Designing a minibinder for a bacterial DUF4242 domain-containing protein

The surface that the binder covers on this bacterial DUF4242 domain-containing protein combines a helix, strands and loops. The helix exposes a phenylalanine among polar residues, the strands offer backbone groups and charged side chains, and the loops mix lysines with methionine, leucine and histidine.

Target sequence: MGDKVKKMLSRYFIERNIKDIASMDGDGRKKTSCHSNNVLFEMQQEGKHIQWEYSYIAEDKTFCFYLSDSVDLIYEHSQRSGFPVDRVCEVFDSIDPTTSGDRL

Starting binder, a helical design of 79 residues: SVEEDLRDLERAAEALLEAFRRVPPEEVREVQVAAGSIFQYLVMSIADGSDLSRREARRLKRIYRRFLRRLREVAEELA

Modelled complex:
Amino acid sequence: MGDKVKKMLSRYFIERNIKDIASMDGDGRKKTSCHSNNVLFEMQQEGKHIQWEYSYIAEDKTFCFYLSDSVDLIYEHSQRSGFPVDRVCEVFDSIDPTTSGDRL
Amino acid sequence: SVEEDLRDLERAAEALLEAFRRVPPEEVREVQVAAGSIFQYLVMSIADGSDLSRREARRLKRIYRRFLRRLREVAEELA
């Protein structure tokens, strides 16, 4: 009750600069996902609150969305997985074409 | 089979969400992460252990994304 503001994990946007990442084939994408999953499972077994929502692959970078207790865990995942973090921002809300119709 | 696994995953999602709705407010953050971690593990076990067709992969992605969205929505309701 007194901590209602802290009842949800923070969402983070992460930009990772990875040269020529879009040229990675399907086998590479499978291995990359598996590696990230393994690191996340290890961290979660250690009691760390971090979850991968999804990522998009652009030509020379990825845009990733994670839920986490803190930005520190985003950097820890980066260190343990070898995936870079070039920008990280906390994200609070989203909008889309349907938002114009929201009734408050 | 993959079909059976996907149905089991959907049932697990509903069970986790139902259990989560009964969580005391002071435990919501930790239980949200635990439920998310359990579900991510289940999804990974299917994904990494299978050679999914395009249709199966799309269904698995939808199940995963829908669960994460619903889990956050319930957490917001409990706040």

On the binder's second helix, R29 forms a salt bridge with target D69, V33 rests on target L9 and H49, and Q40, Y41 and M44 gather around target F41. On its third helix, Y64 and L68 meet target W52 and E53, while R72, A75 and E76 lie against target M8. All structures and outcomes here are computed, and none has been confirmed by experiment. Each variant is made from the current lead, initially the starting binder, and compared with it.

1. Does predicted binding get worse or better with Q32R and Q40S? Prediction: Worse, most likely. In the current lead, binder Q32 makes a backbone hydrogen bond to target Q51, and binder Q40 leans on target F41. The variant cannot be placed reliably on the target, so its contacts are unknown, and neither mutation can be blamed alone. Both are dropped.

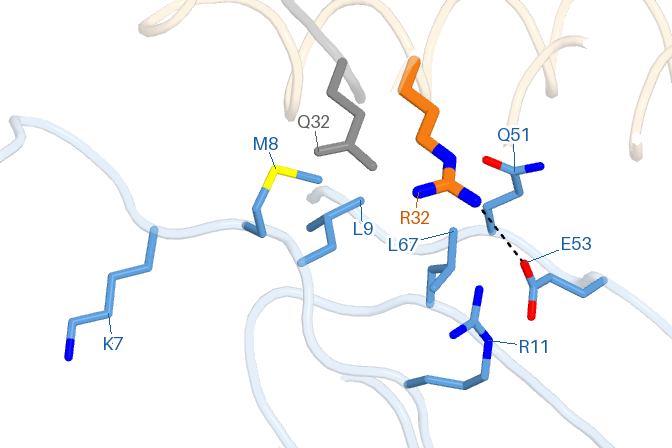
Binder Q32R near target M8, L9, R11 and Q51, with the old side chain gray, the new one orange and target residues blue. Throughout, dashed lines are the polar contacts of just the one model drawn; the discussion ignores those that don't recur across predictions.

2. Y41Q would impair recognition of the target: true or not? Prediction: Not true; modelled recognition stays about steady. Glutamine lies against target F41 as the tyrosine does, and binder R29 picks up a contact with target K6. An aromatic ring therefore seems dispensable at binder position 41. The current lead stays.

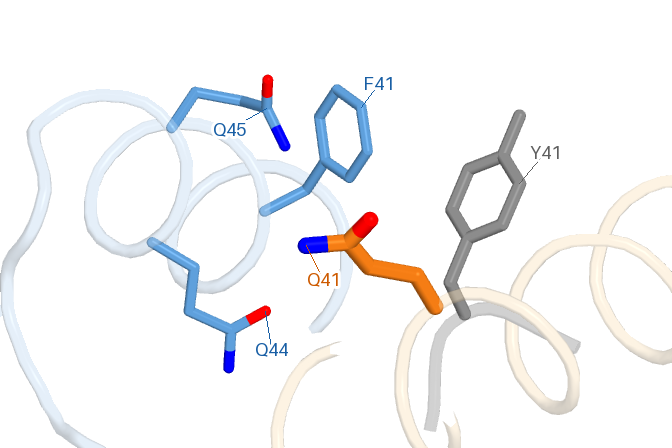
Binder Y41Q beside target F41, Q44 and Q45.

3. Is predicted binding better after Y64W, or not? Prediction: Not better; essentially unchanged. Binder Y64 hydrogen bonds to the backbone of target W52, whereas tryptophan bonds to the backbone of target E53. Both side chains are aromatic hydrogen bond donors, so this looks like an even trade along the strand. The mutation is not kept.

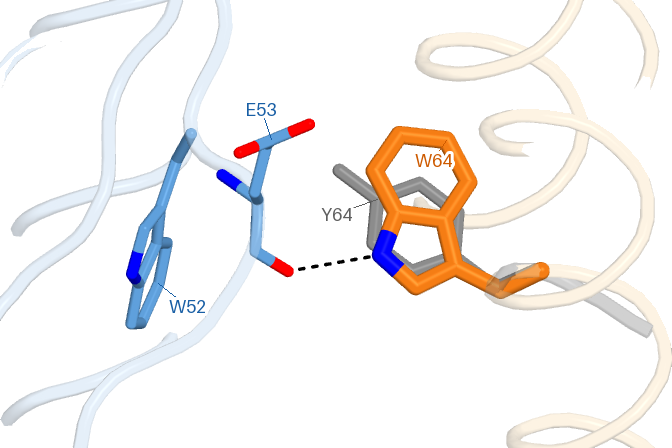
Binder Y64W beside target W52 and E53.

4. Good or bad for predicted binding: E30G with D48P? Prediction: Neither good nor bad. Glycine gives up most of binder E30's contact with target H49, and proline loses binder D48's faint touch on target C34 and N37. Meanwhile, binder R29 gains target M8, and binder Q40 hydrogen bonds to the backbone of target N37. Gains and losses may cancel, and the current lead stands.

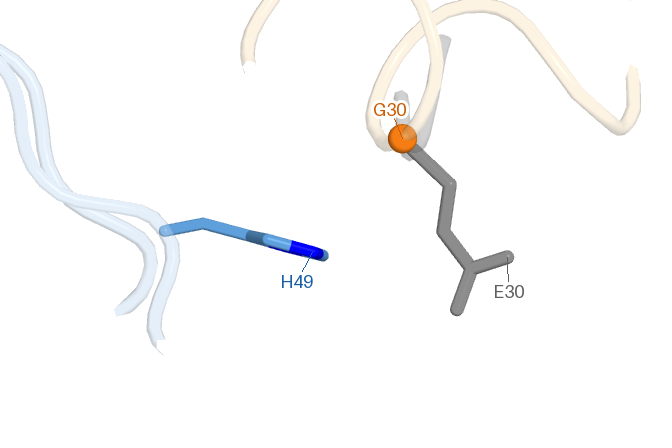
Binder E30G next to target H49.

5. Should we expect G36S to boost binding? Prediction: No, expect a decline. Binder G36 only grazes target Q51, and with serine there no dependable bound arrangement emerges. A plausible reading is that the helix passes too close to the target strand to leave room for a side chain. Glycine stays.

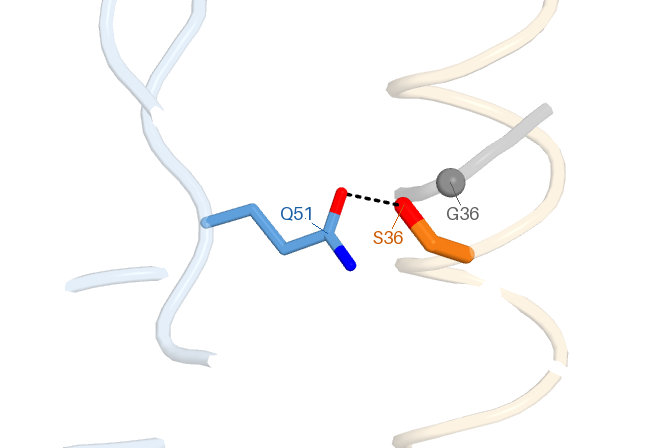
Binder G36S next to target Q51.

6. Do R29K and R72Q reduce the binder's predicted affinity? Prediction: No, computed affinity seems steady. Binder K29 preserves the salt bridge with target D69 and trades target K7 for L9, H49 and a hydrogen bond to the K6 backbone. Binder Q72 touches target L67 in place of M8, L9 and R11, and no longer holds a positive charge beside that arginine. Binder V33 loses its backbone hydrogen bond to target Q51. These changes may offset one another, and neither mutation is kept.

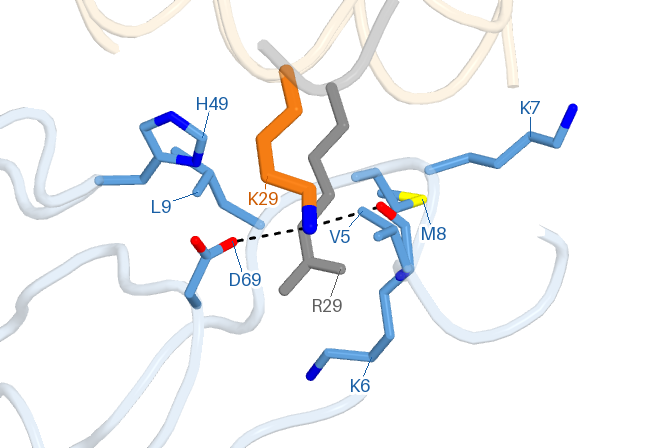
Binder R29K among target K6, K7, L9, H49 and D69.

7. Does modelled binding get worse or better with V33Y? Prediction: Most likely neither. Tyrosine retains valine's contacts with target H49 and Q51, but leaves target L9 for K48, hydrogen bonding to its backbone. Binder E30 also gains a hydrogen bond to target H49. The polar gains may only repay the lost hydrophobic contact, and the current lead is unchanged.

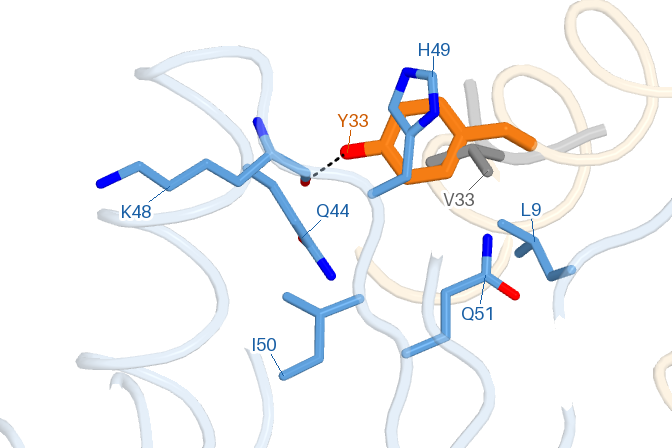
Binder V33Y among target L9, K48, H49 and Q51.

8. Is it true that Q32R with Y41S would impair recognition? Prediction: True, recognition is expected to suffer. The current lead uses these positions to reach target Q51 and F41, but the variant's placement is too uncertain to read. Q32R is now shared by two poorer variants, which casts suspicion on it without isolating it. The pair is discarded.

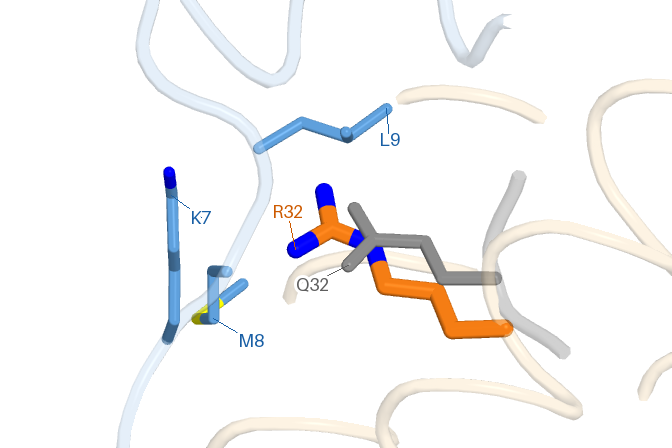
Binder Q32R near target K7, M8 and L9.

9. Is predicted binding better after F20Q, R29A, Q40S and Y64W, or not? Prediction: Better, yes. Binder A29 gives up the salt bridge with target D69 and sits against target K6 and K7. Binder S40 lets go of target F41 and just brushes Q51, while binder W64 moves its position's hydrogen bond from the backbone of target W52 to that of E53. Binder position 20 has no lasting contact either way. Elsewhere, binder V33 loses its bond to target Q51, and binder R72 leaves target M8. These contacts do not explain the gain, and no single mutation can claim it. All four enter the new lead.

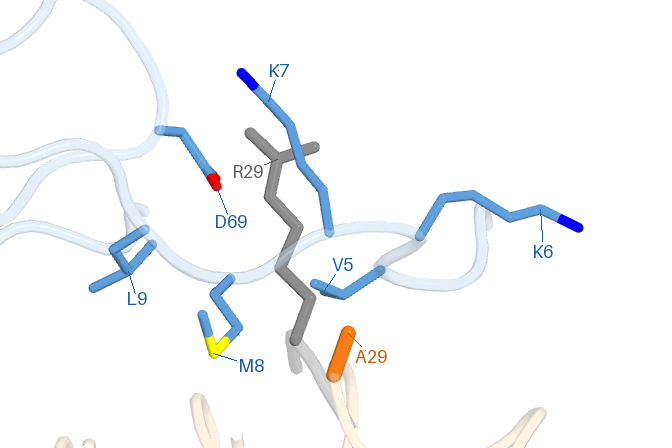
Binder R29A near target K6, K7 and D69.

10. Good or bad for modelled binding: A29V, E30R, G36Q and M44Q together? Prediction: Bad. In the current lead, binder A29 touches target K6 and K7, binder E30 meets target K4, binder G36 skims target Q51, and binder M44 rests on target N37. The variant gives no trustworthy complex. Crowding at position 36 would fit the G36S result, though any of the four could contribute. None is kept.

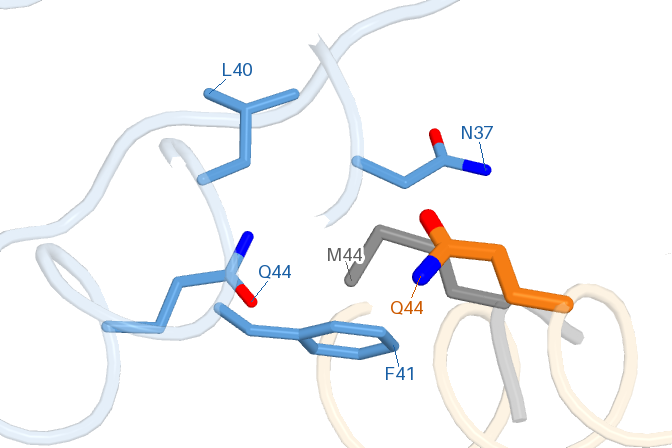
Binder M44Q beside target N37, L40, F41 and Q44.

11. Should we expect E30K with G36A to boost binding? Prediction: No, expect a steep decline. No reliable placement is found, so only the old contacts offer clues. Lysine puts a positive charge where binder E30 meets target K4, and alanine adds a methyl group near target Q51. Repulsion, crowding or both may be responsible, and every variant replacing binder G36 has fared worse. The current lead holds.

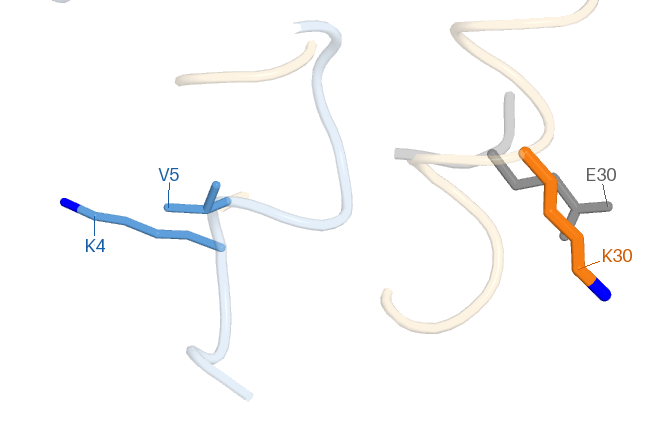
Binder E30K near target K4 and V5.

12. Does R72D reduce the binder's predicted affinity? Prediction: No, computed affinity seems to increase. Binder R72 lies against target R11, bringing like charges together, whereas aspartate forms a salt bridge with it. Binder A29 also gains contact with target M8. The mutation is made alone, and turning repulsion into attraction is the likely reason for the gain, apparently outweighing the nearby negative charge of target E53. R72D joins the current lead.

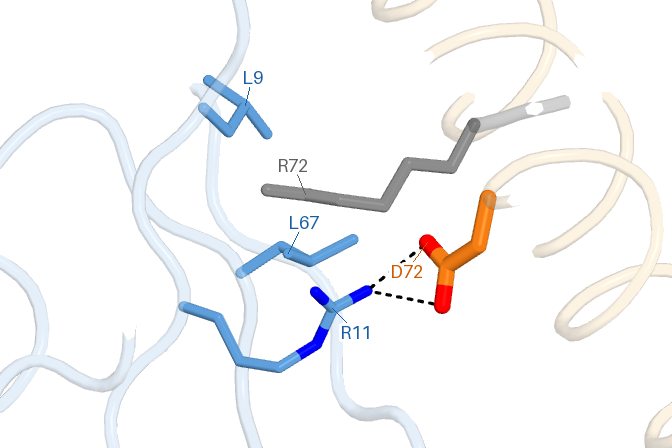
Binder R72D beside target L9, R11 and L67.

13. Does predicted binding get worse or better with V74I? Prediction: Better, most likely. Neither residue keeps a contact with the target, and binder V33 loses its touch on target V5, so the contacts offer no explanation. Isoleucine might improve packing within the binder or suit its third helix better, but that is conjecture. V74I is carried forward.

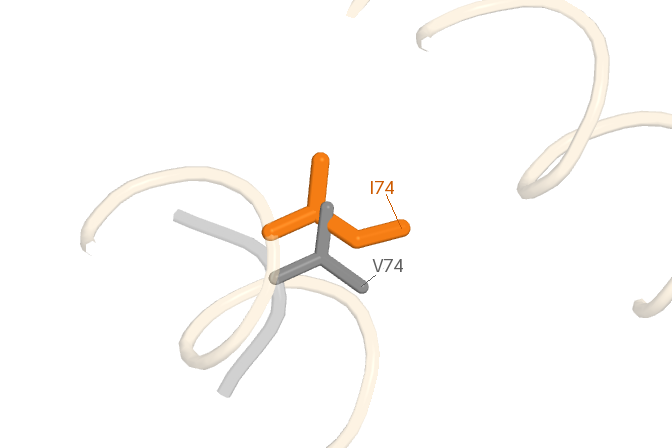
Binder V74I, with no target residue close enough to draw.

14. Q32R alone would impair recognition of the target: true or not? Prediction: True, modelled recognition is severely impaired. Binder Q32 lies against target M8, but arginine ends up near the like charge of target R11. The binder shifts, and its D48 loses contact with target C34 and N37. Repulsion plausibly unsettles the whole helix, and may also have contributed in variants 1 and 8. Glutamine stays.

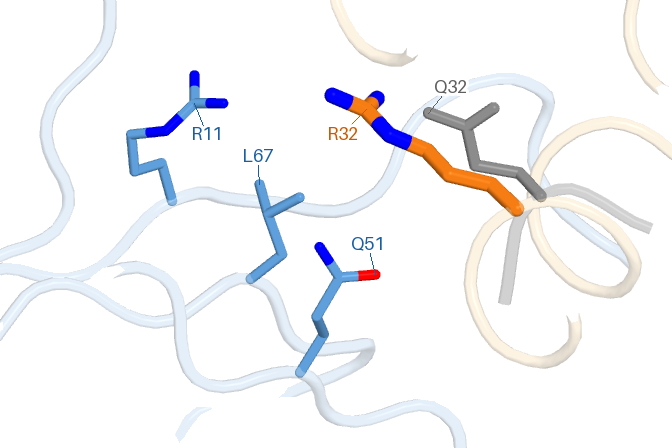
Binder Q32R near target R11, Q51 and L67, with the old binder laid onto the new pose.

15. Is computed binding better after S37Y, or not? Prediction: Not better; it is worse. Binder S37 lightly touches target Q44, H49 and Q51. Tyrosine presses against target Q44 and H49 and hydrogen bonds to the backbone of target K48 and H49. The added contacts do not account for the decline, although a bulky ring may be costly to accommodate next to binder G36. Serine is retained.

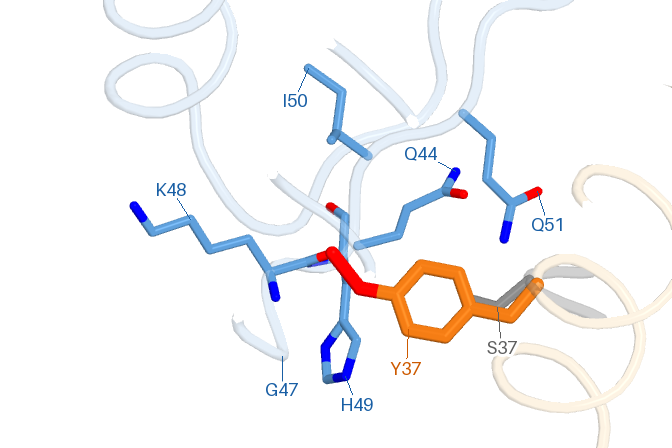
Binder S37Y among target Q44, K48, H49 and Q51.

16. Good or bad for predicted binding: V33I with Y41Q? Prediction: Good. Isoleucine keeps valine's contacts with target L9 and H49 and reaches target K6, which binder A29 now touches too. Binder Q41 stays on target F41 and adds a hydrogen bond to target Q45. Y41Q alone is neutral in variant 2, which hints at a benefit from the larger hydrophobic side chain at position 33, but the background differs and the credit cannot be divided. Both join the current lead.

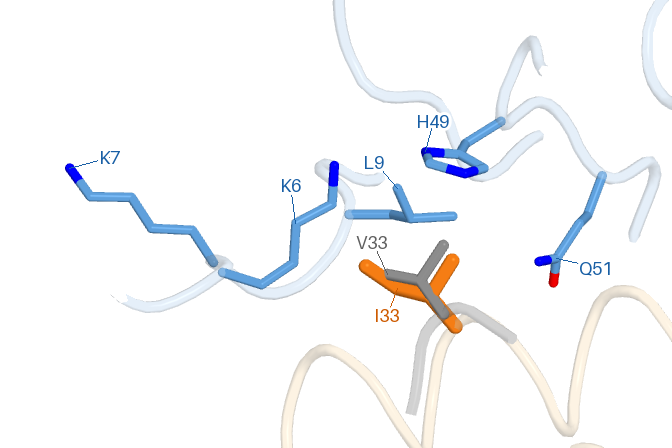
Binder V33I among target K6, L9, H49 and Q51.

17. Should we expect A57E with R66S to boost binding? Prediction: Yes, a boost is predicted. Neither position on the binder's third helix holds a target contact before or after, yet the binder settles differently. Its A29 and Q32 move from target M8 to L9, its A29 also leaves target K7, and its I33 gains target I50. Closer packing around target L9 may help, though the contacts do not show how either mutation brings it about. Both are carried forward.

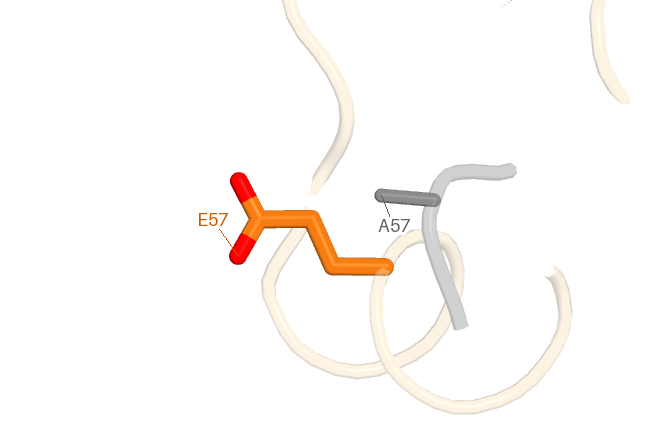
Binder A57E, with no target residue near enough to be shown.

18. Does E3D reduce the binder's predicted affinity? Prediction: No, computed affinity seems steady. This position on the binder's first helix makes no lasting target contact with either residue. Shortening the side chain while keeping its charge probably changes little that the target encounters. The current lead remains.

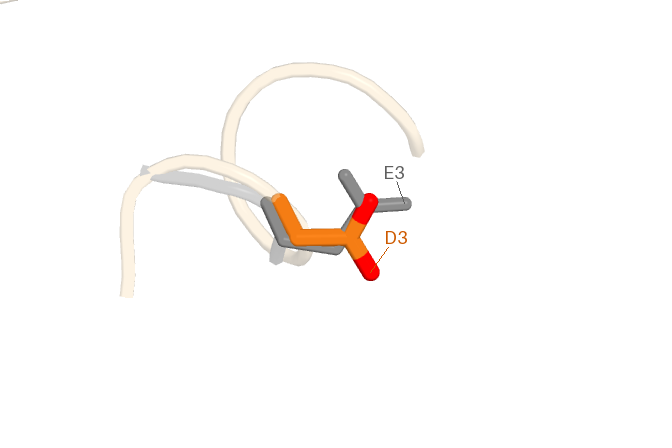
Binder E3D, with no target residue within drawing range.

The best design overall is variant 17, which carries F20Q, R29A, V33I, Q40S, Y41Q, A57E, Y64W, R66S, R72D and V74I. It is predicted to bind far better than the starting binder, and its interface is modelled with confidence.

Final sequence: SVEEDLRDLERAAEALLEAQRRVPPEEVAEVQIAAGSIFSQLVMSIADGSDLSRREERRLKRIWRSFLRRLDEIAEELA

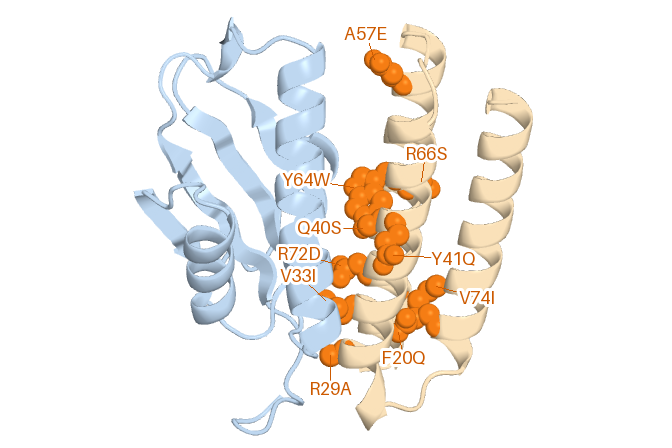
The whole final complex, with the target pale blue, the binder pale orange and side chains that differ from the start as orange spheres.

What does this target want from a binder? The predictions favor a second helix that lies close along its surface. Binder A29, Q32 and I33 cluster on target L9, with the aliphatic I33 also covering target H49 and I50. Small residues suit the middle: glycine at binder position 36, and serines at 37 and 40, both residues hydrogen bonding to target Q51. Binder S40, Q41 and M44 surround target F41 without needing an aromatic ring, and the long, nonpolar methionine also reaches target C34 and N37.

On the third helix, the clearest predicted preference is an acidic residue at binder position 72, opposite target R11. An aromatic donor at binder position 64, either tyrosine or tryptophan, engages the target's strand backbone. Binder R65 and L68 rest on target Y54 and E53, and the terminal binder A79 on target M8, though no variant tests them. Positions away from the interface deserve attention too, given the predicted gains from V74I and from A57E with R66S.

The predictions argue against positive charge near target R11, above all arginine at binder position 32, and against replacing binder G36 or putting a bulky ring at binder position 37. They favor close fit and matched charge over simply adding contacts.